# Nanobody swaps against a Marinobacter transport protein

The target is the phospholipid transport system transporter-binding protein from Marinobacter.

Target sequence: MALAAAATAEVIQDGPVLRVRGVLDVAGAMAVRASGEALIRAGSGPLTIDLGESPVAHSAALSLFLCWQRCAQSQQRPLNFVEVGESLRSLASLSGVDHYLSGFTAESH

Starting nanobody, numbered sequentially rather than by an antibody scheme: QVQLVESGGGLVQAGGSLRLSCAASGSTSRIAANGWYRQAPGKERELVAAILRRDGYLYYADSVKGRFTISRDNAKNTVYLQMNSLKPEDTAVYYCAAVWRPSWTKYWGQGTQVTVSS

Backbone model:
């Protein structure tokens, strides 16, 4: 049976921080995309996207983050991602999108 | 450093199968993930399959799902791409890559040609 892990992805604002919780597979990313965009549009100034409670990597998560980045750029809000896990960093590097997502690239060697 | 060497390319009839290998040498313990890419003439290189080492997550491009399988043999430091039900549009140079931590940069092989005839 498809289980509770897929049912509970959410994004919650805590001041200048958007906290992502739950698994960001295709269903999870779809569940939070619009609400994250609404939070980005509702305020001003820099935002931090905290991924510490959503450590699992899926390609859908990267598509979601690019959508949020595009939304934030239209609102002239800098986004920065923190607590980005090794798996998600690896997938972003393989997909060539890490350069577009602040917080995903390591500093130079 | 890490070096990657691809092998297993060649000419195959449509509907056939090939197995590509990517042997890694050097500081292989720092590899965080592996990917297979392809580039057809006049097109941009695309990621077709990936395997993440920590959690075993598998990614496949939609165009190859159900036909291609990526796998890894830790003892041999080798990553494979099993390509079944090959189509002429799979014709490309195939490259393997490894993501290296802590820089998260990619190391690339030299590529192996796959040609699928109708």
């Amino acid at each position: 049976m498809a289980l509770a892990a897929a049912a509970t992805a959410e994004v919650i604002q805590d001041g200048p921080v958007l906290r992502v919780r739950g698994v960001l597979d295709v269903a999870g990313a779809m569940a939070v995309r619009a609400s994250g965009e609404a939070l980005i549009r509702a305020g001003s100034g820099p935002l931090t996207i905290d991924l510490g409670e959503s450590p699992v990597a899926h390609s859908a998560a990267l598509s979601l983050f690019l959508c949020w980045q595009r939304c934030a750029q239209s609102q002239q809000r800098p986004l920065n991602f923190v607590e980005v896990g090794e798996s998600l960093r690896s997938l972003a590097s393989l997909s060539g999108v890490d350069h577009y997502l602040s917080g995903f690239t390591a500093e130079s060697h | 450093q890490v070096q990657l060497v691809e092998s297993g390319g060649g000419l195959v009839q449509a509907g056939g199968s090939l197995r590509l290998s990517c042997a890694a040498s050097g500081s292989t313990s720092r590899i965080a993930a592996n990917g297979w890419y392809r580039q057809a003439p006049g097109k941009e290189r695309e990621l077709v399959a990936a395997i993440l080492r920590r959690d075993g997550y598998l990614y496949y491009a939609d165009s190859v799902k159900g036909r291609f399988t990526i796998s890894r043999d830790n003892a041999k430091n080798t990553v494979y791409l099993q390509m079944n039900s090959l189509k002429p549009e799979d014709t490309a140079v195939y490259y393997c890559a490894a993501v290296w931590r802590p820089s998260w940069t990619k190391y690339w092989g030299q590529g192996t040609q796959v040609t699928v005839s109708s």

All structures and effects described here are computed predictions, not measurements, and real binding may differ.

## The CDR loops and the target's helical face

What does Ala33Gln/Ser103Gln/Trp104Tyr do in the binder's CDR1 and CDR3?

It is predicted to impair binding severely, so the starting design remains the parent sequence. There, Trp104 lies against target Glu86, Arg89 and Ala106, while Ala33 only grazes target Ser90 and Leu94. The variant has no reliable pose, so contacts cannot show which swap is responsible.

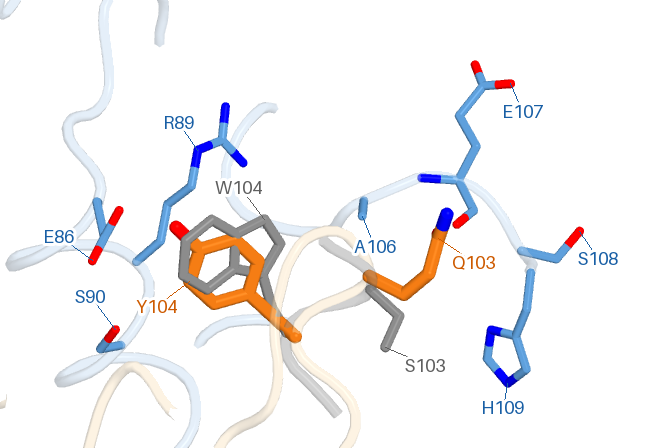
Trp104Tyr/Ser103Gln overlaid on the parent's pose, with old side chains gray, new ones orange, and target residues, including Glu86, Arg89 and Ala106, blue. Only one of the repeated predictions is pictured each time, with dashes for its possible hydrogen bonds; only those that persist from model to model count as bonds in the text.

How does Gly35Arg/Arg54Lys/Tyr59Asp, in CDR1 and CDR2, fare?

This variant is far less likely to bind, by the model, and cannot be placed with confidence. In the parent sequence, Gly35 just reaches target Leu94 and Tyr59 rests on target Ser59. A long, charged arginine may fit poorly beside that leucine, though the step does not isolate it.

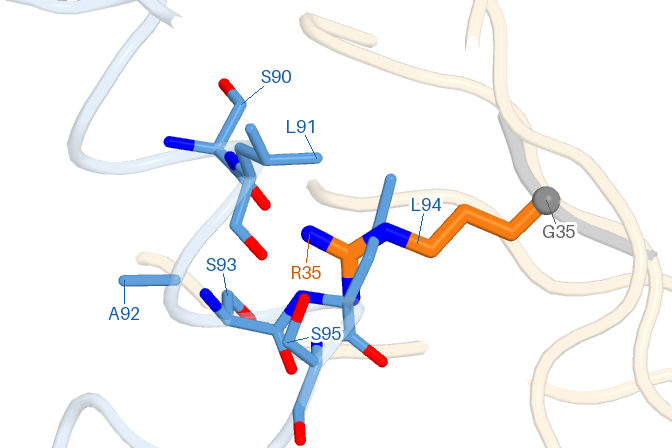
Gly35Arg overlaid on the parent's pose, beside target Ser90 through Ser95.

What follows from Asn34Phe/Ala50Asp, in the same loops?

Predicted binding is greatly diminished, and no dependable pose emerges. Both original residues brush target Leu94. The phenylalanine may be too bulky, or the aspartate may lose its surrounding water with no partner for its charge.

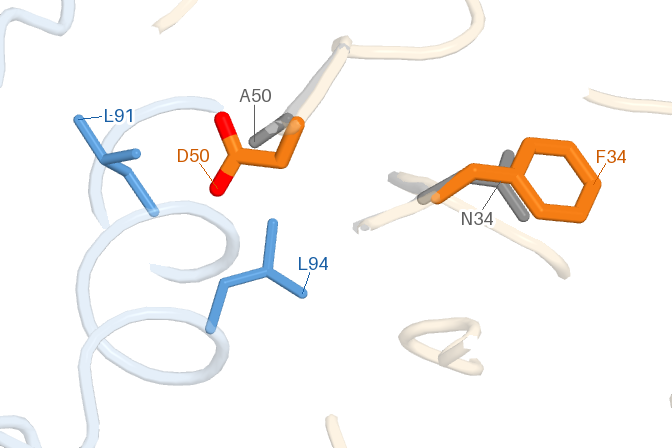
Ala50Asp/Asn34Phe overlaid on the parent's pose, with target Leu91 and Leu94.

And Asn34Asp/Tyr59Trp/Ser103Asn, with a swap in each CDR?

Predicted binding is about the same, and the parent sequence stays. Binder positions 34 and 103 remain in glancing contact with target Leu94 and Ala106, respectively. Trp59, despite its larger ring, only skims the target Ser59 that tyrosine packs against.

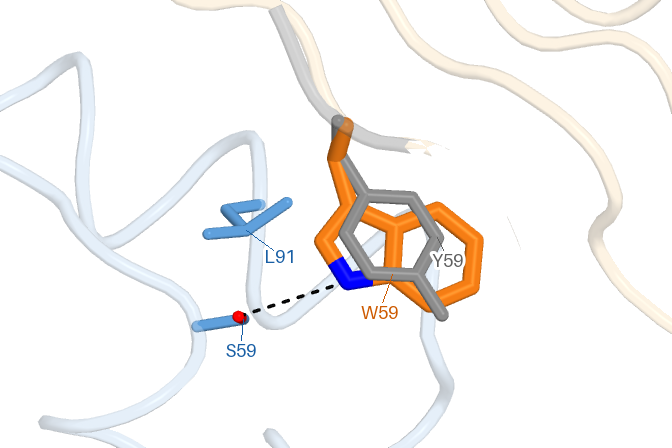
Tyr59Trp with target Ser59 and Leu91.

Does Ala32Leu/Arg54Lys/Tyr59Ser, in CDR1 and CDR2, make a difference?

It leaves predicted binding essentially level and is not kept. Leu32 meets target Glu86 as alanine does, Lys54 stays peripheral, and position 59 loses its packing. Meanwhile, binder Ala33 settles against target Leu94, and Trp104 adds packing and a hydrogen bond to target Ser90. The ring at 59 seems dispensable, unless these gains mask its loss.

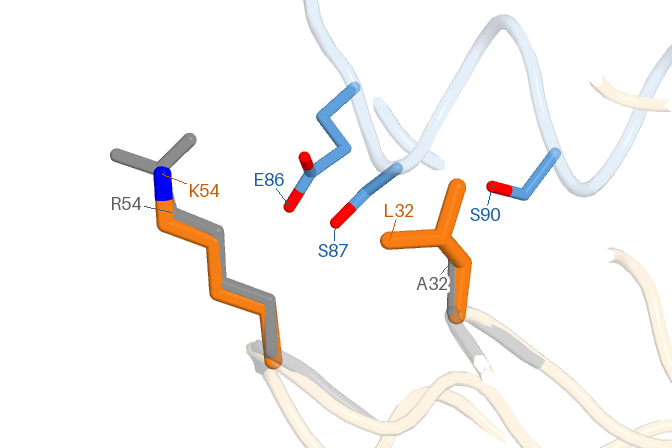
Ala32Leu/Arg54Lys with target Glu86, Ser87 and Ser90.

What happens with Arg54Pro/Pro102Ile, which adds a proline to CDR2 and takes one from CDR3?

The variant is predicted to bind more weakly. Position 54 still grazes target Glu86 and Ser87, position 102 loses a faint touch on target Ala106, and binder Arg101 gains packing on Glu86. These contacts explain little; since proline restricts the backbone, loop shape may be the cause.

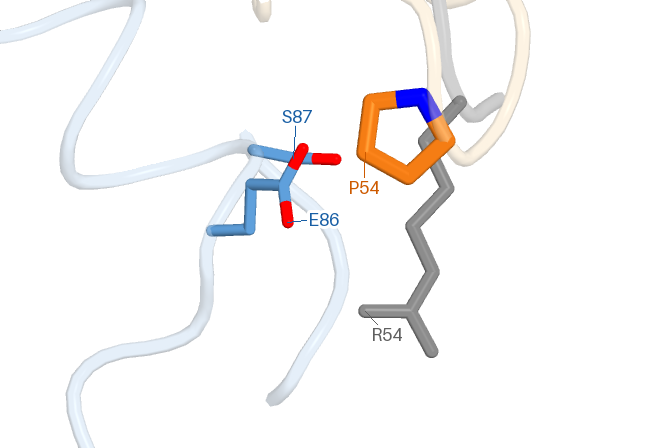
Arg54Pro with target Glu86 and Ser87.

## CDR2 and the patch around target Leu91

How does the binder respond to Leu52Arg/Tyr59Met in CDR2?

It becomes much less likely to bind, by the model, with no trustworthy pose. The parent's Leu52 sits against target Ser87 and Leu91. Because position 59 has tolerated both tryptophan and serine, arginine at this partly nonpolar patch is the likelier cause.

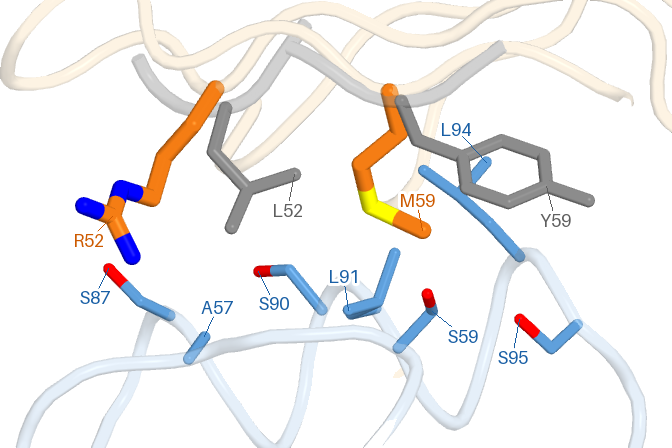
Leu52Arg/Tyr59Met overlaid on the parent's pose, near target Ser59, Ser87 and Leu91.

What about Leu52Pro/Lys106Leu, in CDR2 and CDR3?

The pair is predicted to diminish binding sharply, leaving the pose uncertain. Proline lacks leucine's reach toward target Leu91. Leucine at 106 cannot reproduce the lysine side chain's hydrogen bonding, and the parent's Lys106 bonds to the backbone of target Ser93. Either swap could be costly.

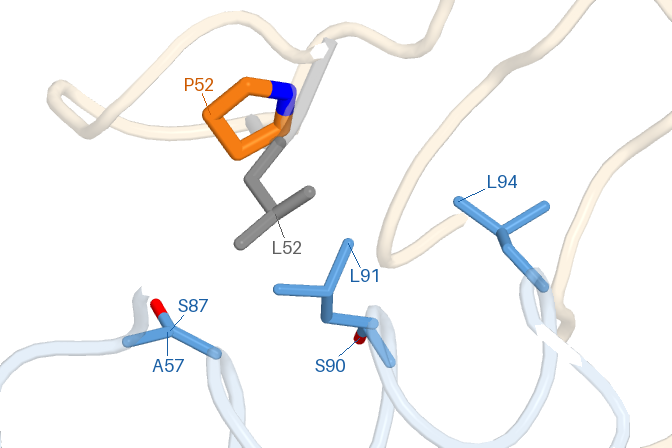
Leu52Pro overlaid on the parent's pose, near target Ser87, Ser90 and Leu91.

Where does Leu52Glu/Tyr57Leu, within CDR2, lead?

It is predicted to impair binding. Glu52 keeps leucine's contacts and adds a hydrogen bond to target Ser87. Leu57 reaches target Val56 and Ser87 but gives up tyrosine's packing on target His58 and its bond to the target Ser59 backbone. Binder Trp104 also loses its backbone bond to target Ser93, and Val99 its contact with target Ser90. New packing elsewhere apparently does not compensate.

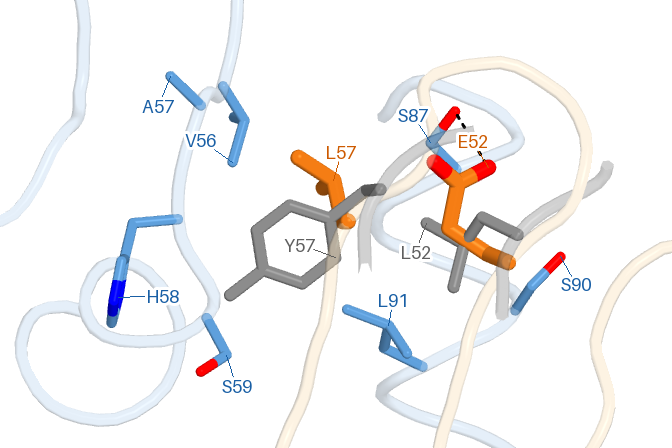
Tyr57Leu/Leu52Glu with target Val56 through Ser59, Ser87 and Leu91.

What comes of Leu52Asp/Tyr57Thr/Val99Leu, spanning CDR2 and CDR3?

Much weaker binding is predicted, with no convincing pose. In the parent sequence, Leu52 and Tyr57 cover target Leu91, while Val99 fits against target Ser90, Ser93 and Leu94. Shorter, polar residues may leave Leu91 poorly covered, but their effect cannot be separated from the added bulk at 99.

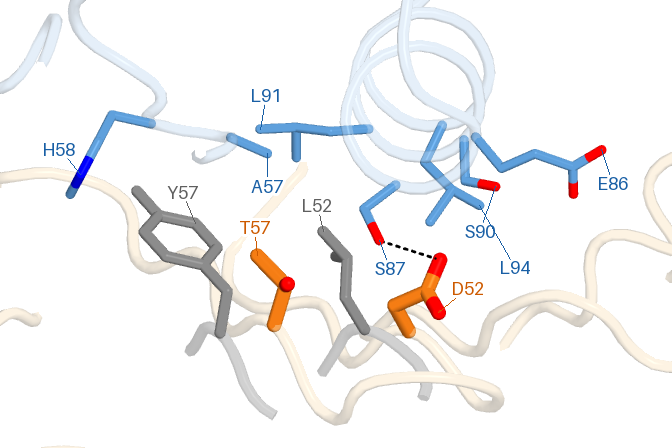
Tyr57Thr/Leu52Asp with target Ala57, His58, Ser87 and Leu91.

## Along the target helix from Glu86 to Leu94

What is the effect of Ala33Gly/Trp104Tyr, in CDR1 and CDR3?

It is predicted to improve binding, and this variant becomes the parent sequence. Tyr104 lets go of target Ala106 but keeps the packing on Glu86 and Arg89 and the backbone hydrogen bond to Ser93. Gly33 no longer grazes target Ser90, which binder Leu52 now packs against.

Neither swap is tested alone. Still, Tyr104 also appears in the first step, which suggests that the glutamines cause the trouble there. Position 33 may need to stay small so that the helix can sit close.

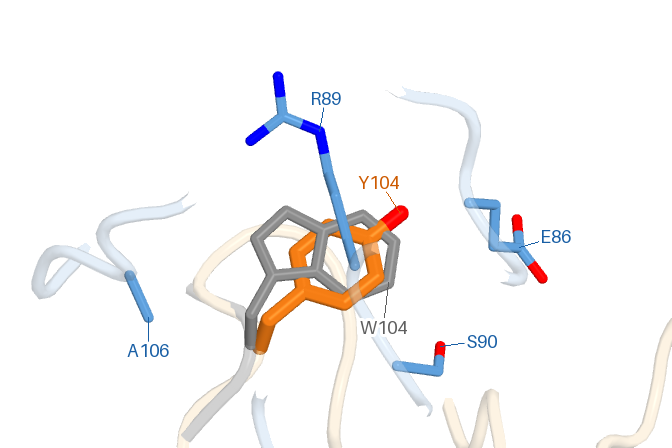
Trp104Tyr with target Glu86, Arg89, Ser90 and Ala106.

How does this parent take Leu52Tyr/Pro102Ser, in CDR2 and CDR3?

By the model, binding becomes far less likely, and the pose is unresolved. Leu52 nestles among target Ser87, Ser90 and Leu91, where an aromatic ring may not fit. Pro102 has no lasting target contact, though replacing it could loosen CDR3.

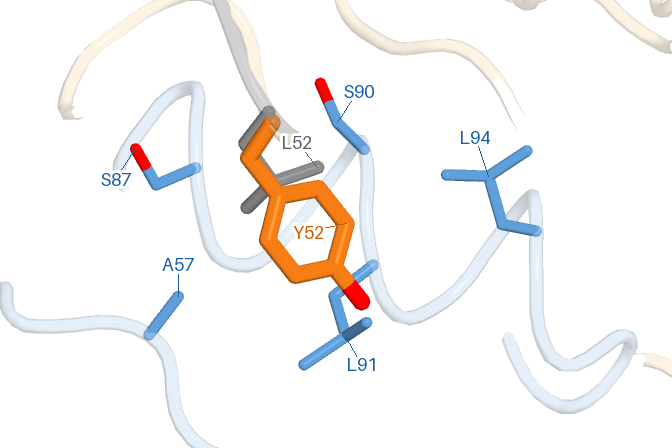
Leu52Tyr overlaid on the parent's pose, near target Ser87, Ser90 and Leu91.

What does Ala50Pro/Val99Ile change in those loops?

The design is predicted to bind more weakly. Ile99 keeps valine's contacts, and Pro50 trades a light touch on target Leu94 for packing on Leu91. However, binder Leu47 and Lys106 stop packing on Leu94, and Asp55 now leans on target Ser87 without a hydrogen bond. The larger residues may nudge the helix out of its fit.

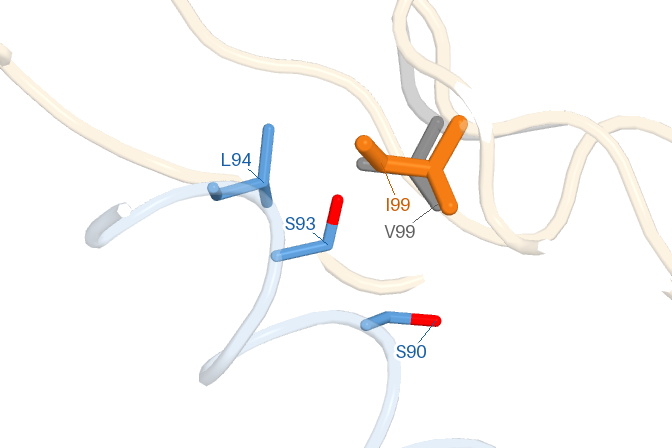
Val99Ile with target Ser90, Ser93 and Leu94.

How does Ala32Ser/Leu52Ile/Thr105Ile, across all three CDRs, turn out?

It is predicted to boost binding, and all three swaps join the parent sequence. Ser32 keeps the contact with target Glu86 and adds a hydrogen bond to Ser90, as suits a small hydroxyl side chain. Ile52 covers the same patch as leucine with different branching, and binder Asp55 gains a bond to the backbone of target Ala57. Position 105 makes no steady contact before or after. The new bonds plausibly help, but no single swap can take the credit.

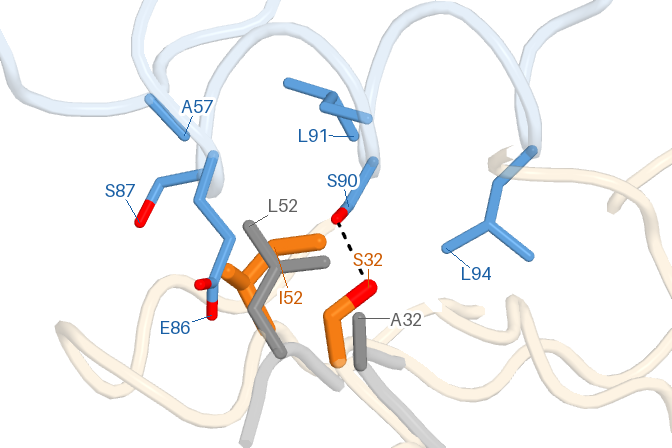
Leu52Ile/Ala32Ser with target Ala57, Glu86, Ser87, Ser90 and Leu91.

## The edges of CDR2 and CDR3

What does Arg53Ile/Leu58Thr/Pro102Gly do to these loops?

It is predicted to diminish binding greatly. None of the original residues holds a steady target contact, and of the new ones only Gly102 brushes target Ala106. The losses lie elsewhere: binder Tyr37 and Lys106 no longer pack on target Leu94, nor Tyr104 on target Glu86. That suggests an indirect effect through loop shape.

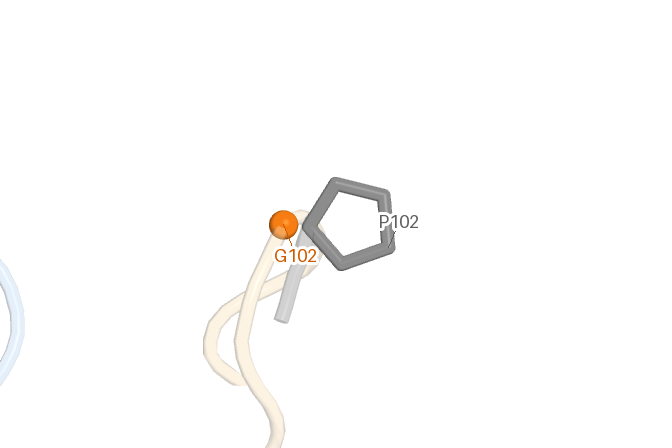
Pro102Gly, with no target residue near enough to draw.

What if the combination is Arg53Ile/Pro102Gly/Ser103Thr?

This variant is also predicted to bind far more weakly. The swapped positions stay clear of the target, yet the binder shifts. Its Tyr104 loses the backbone bond to target Ser93, and Lys106 comes away from target Leu94.

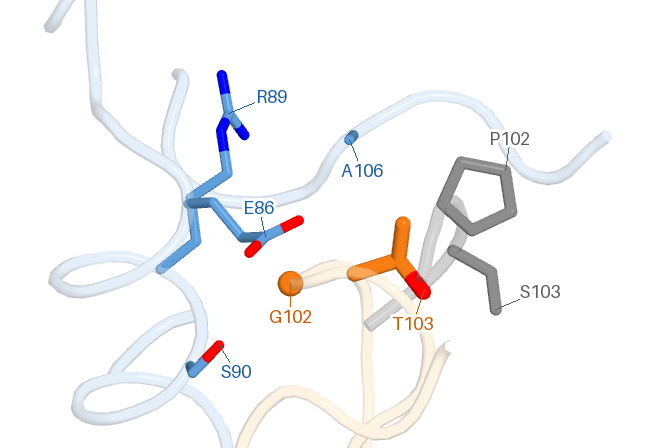
Ser103Thr/Pro102Gly with target Glu86, Arg89, Ser90 and Ala106.

And Arg53Ile/Pro102Gly on its own?

The pair is enough to impair predicted binding severely, so the parent sequence stands. Neither position engages the target, but binder Asp55 loses its bond to target Ala57, Tyr104 leaves target Glu86, and Lys106 packs on target Ser93 instead of Leu94. Glycine may make CDR3 too flexible. Every variant that replaces Pro102 fares worse, which fits that reading, although Arg53Ile could contribute here.

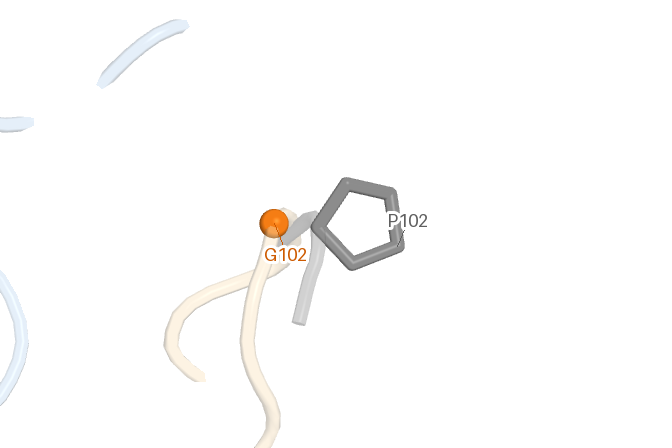
Pro102Gly, with no target residue within drawing range.

## The whole interface

The best design carries Ala32Ser/Ala33Gly/Leu52Ile/Trp104Tyr/Thr105Ile. By the model, it is far more likely to bind than the starting nanobody, and its interface is predicted with confidence.

Its sequence is: QVQLVESGGGLVQAGGSLRLSCAASGSTSRISGNGWYRQAPGKERELVAAIIRRDGYLYYADSVKGRFTISRDNAKNTVYLQMNSLKPEDTAVYYCAAVWRPSYIKYWGQGTQVTVSS

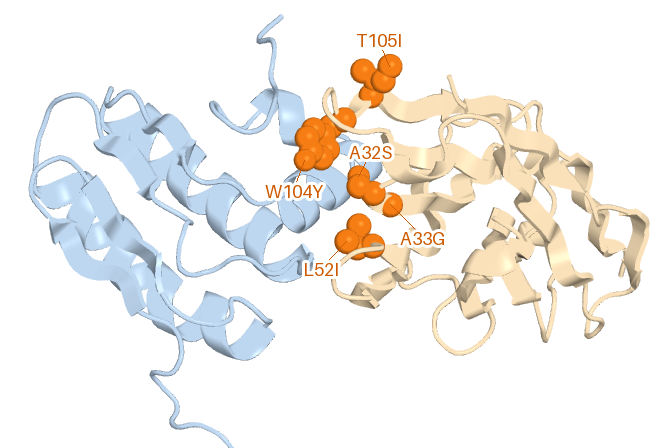
The final complex, with the target pale blue, the binder pale orange, and side chains that differ from the start as orange spheres.

What does this target want from a binder?

The predictions favor a close fit along the target helix from Glu86 to Leu94. At its center, they prefer a medium, branched, nonpolar residue at binder position 52, such as isoleucine, against target Leu91. Binder Val99, Lys106 and framework Tyr37 cover target Leu94, with the lysine and tyrosine also bonding to the target's backbone.

Around that center, they favor polar and aromatic partners. In the best design, binder Arg54 and Arg101 form salt bridges with target Glu86, and Tyr104 lies on target Glu86 and Arg89 while its backbone bonds to Ser93. Binder Asp55 bonds to target Ala57 and Ser87, and binder Tyr57 offers both a ring and hydrogen bonding to the target's Ala57 to Ser59 stretch. Small residues, serine and glycine, suit binder positions 32 and 33, while position 59 appears more permissive.

The predictions argue against charge, proline or a large ring at binder position 52, extra bulk at 35, 50 or 99, and replacing Arg53 and Pro102, which seem to support the interface without steadily touching the target. Because every step combines swaps, these preferences for individual positions remain inferences.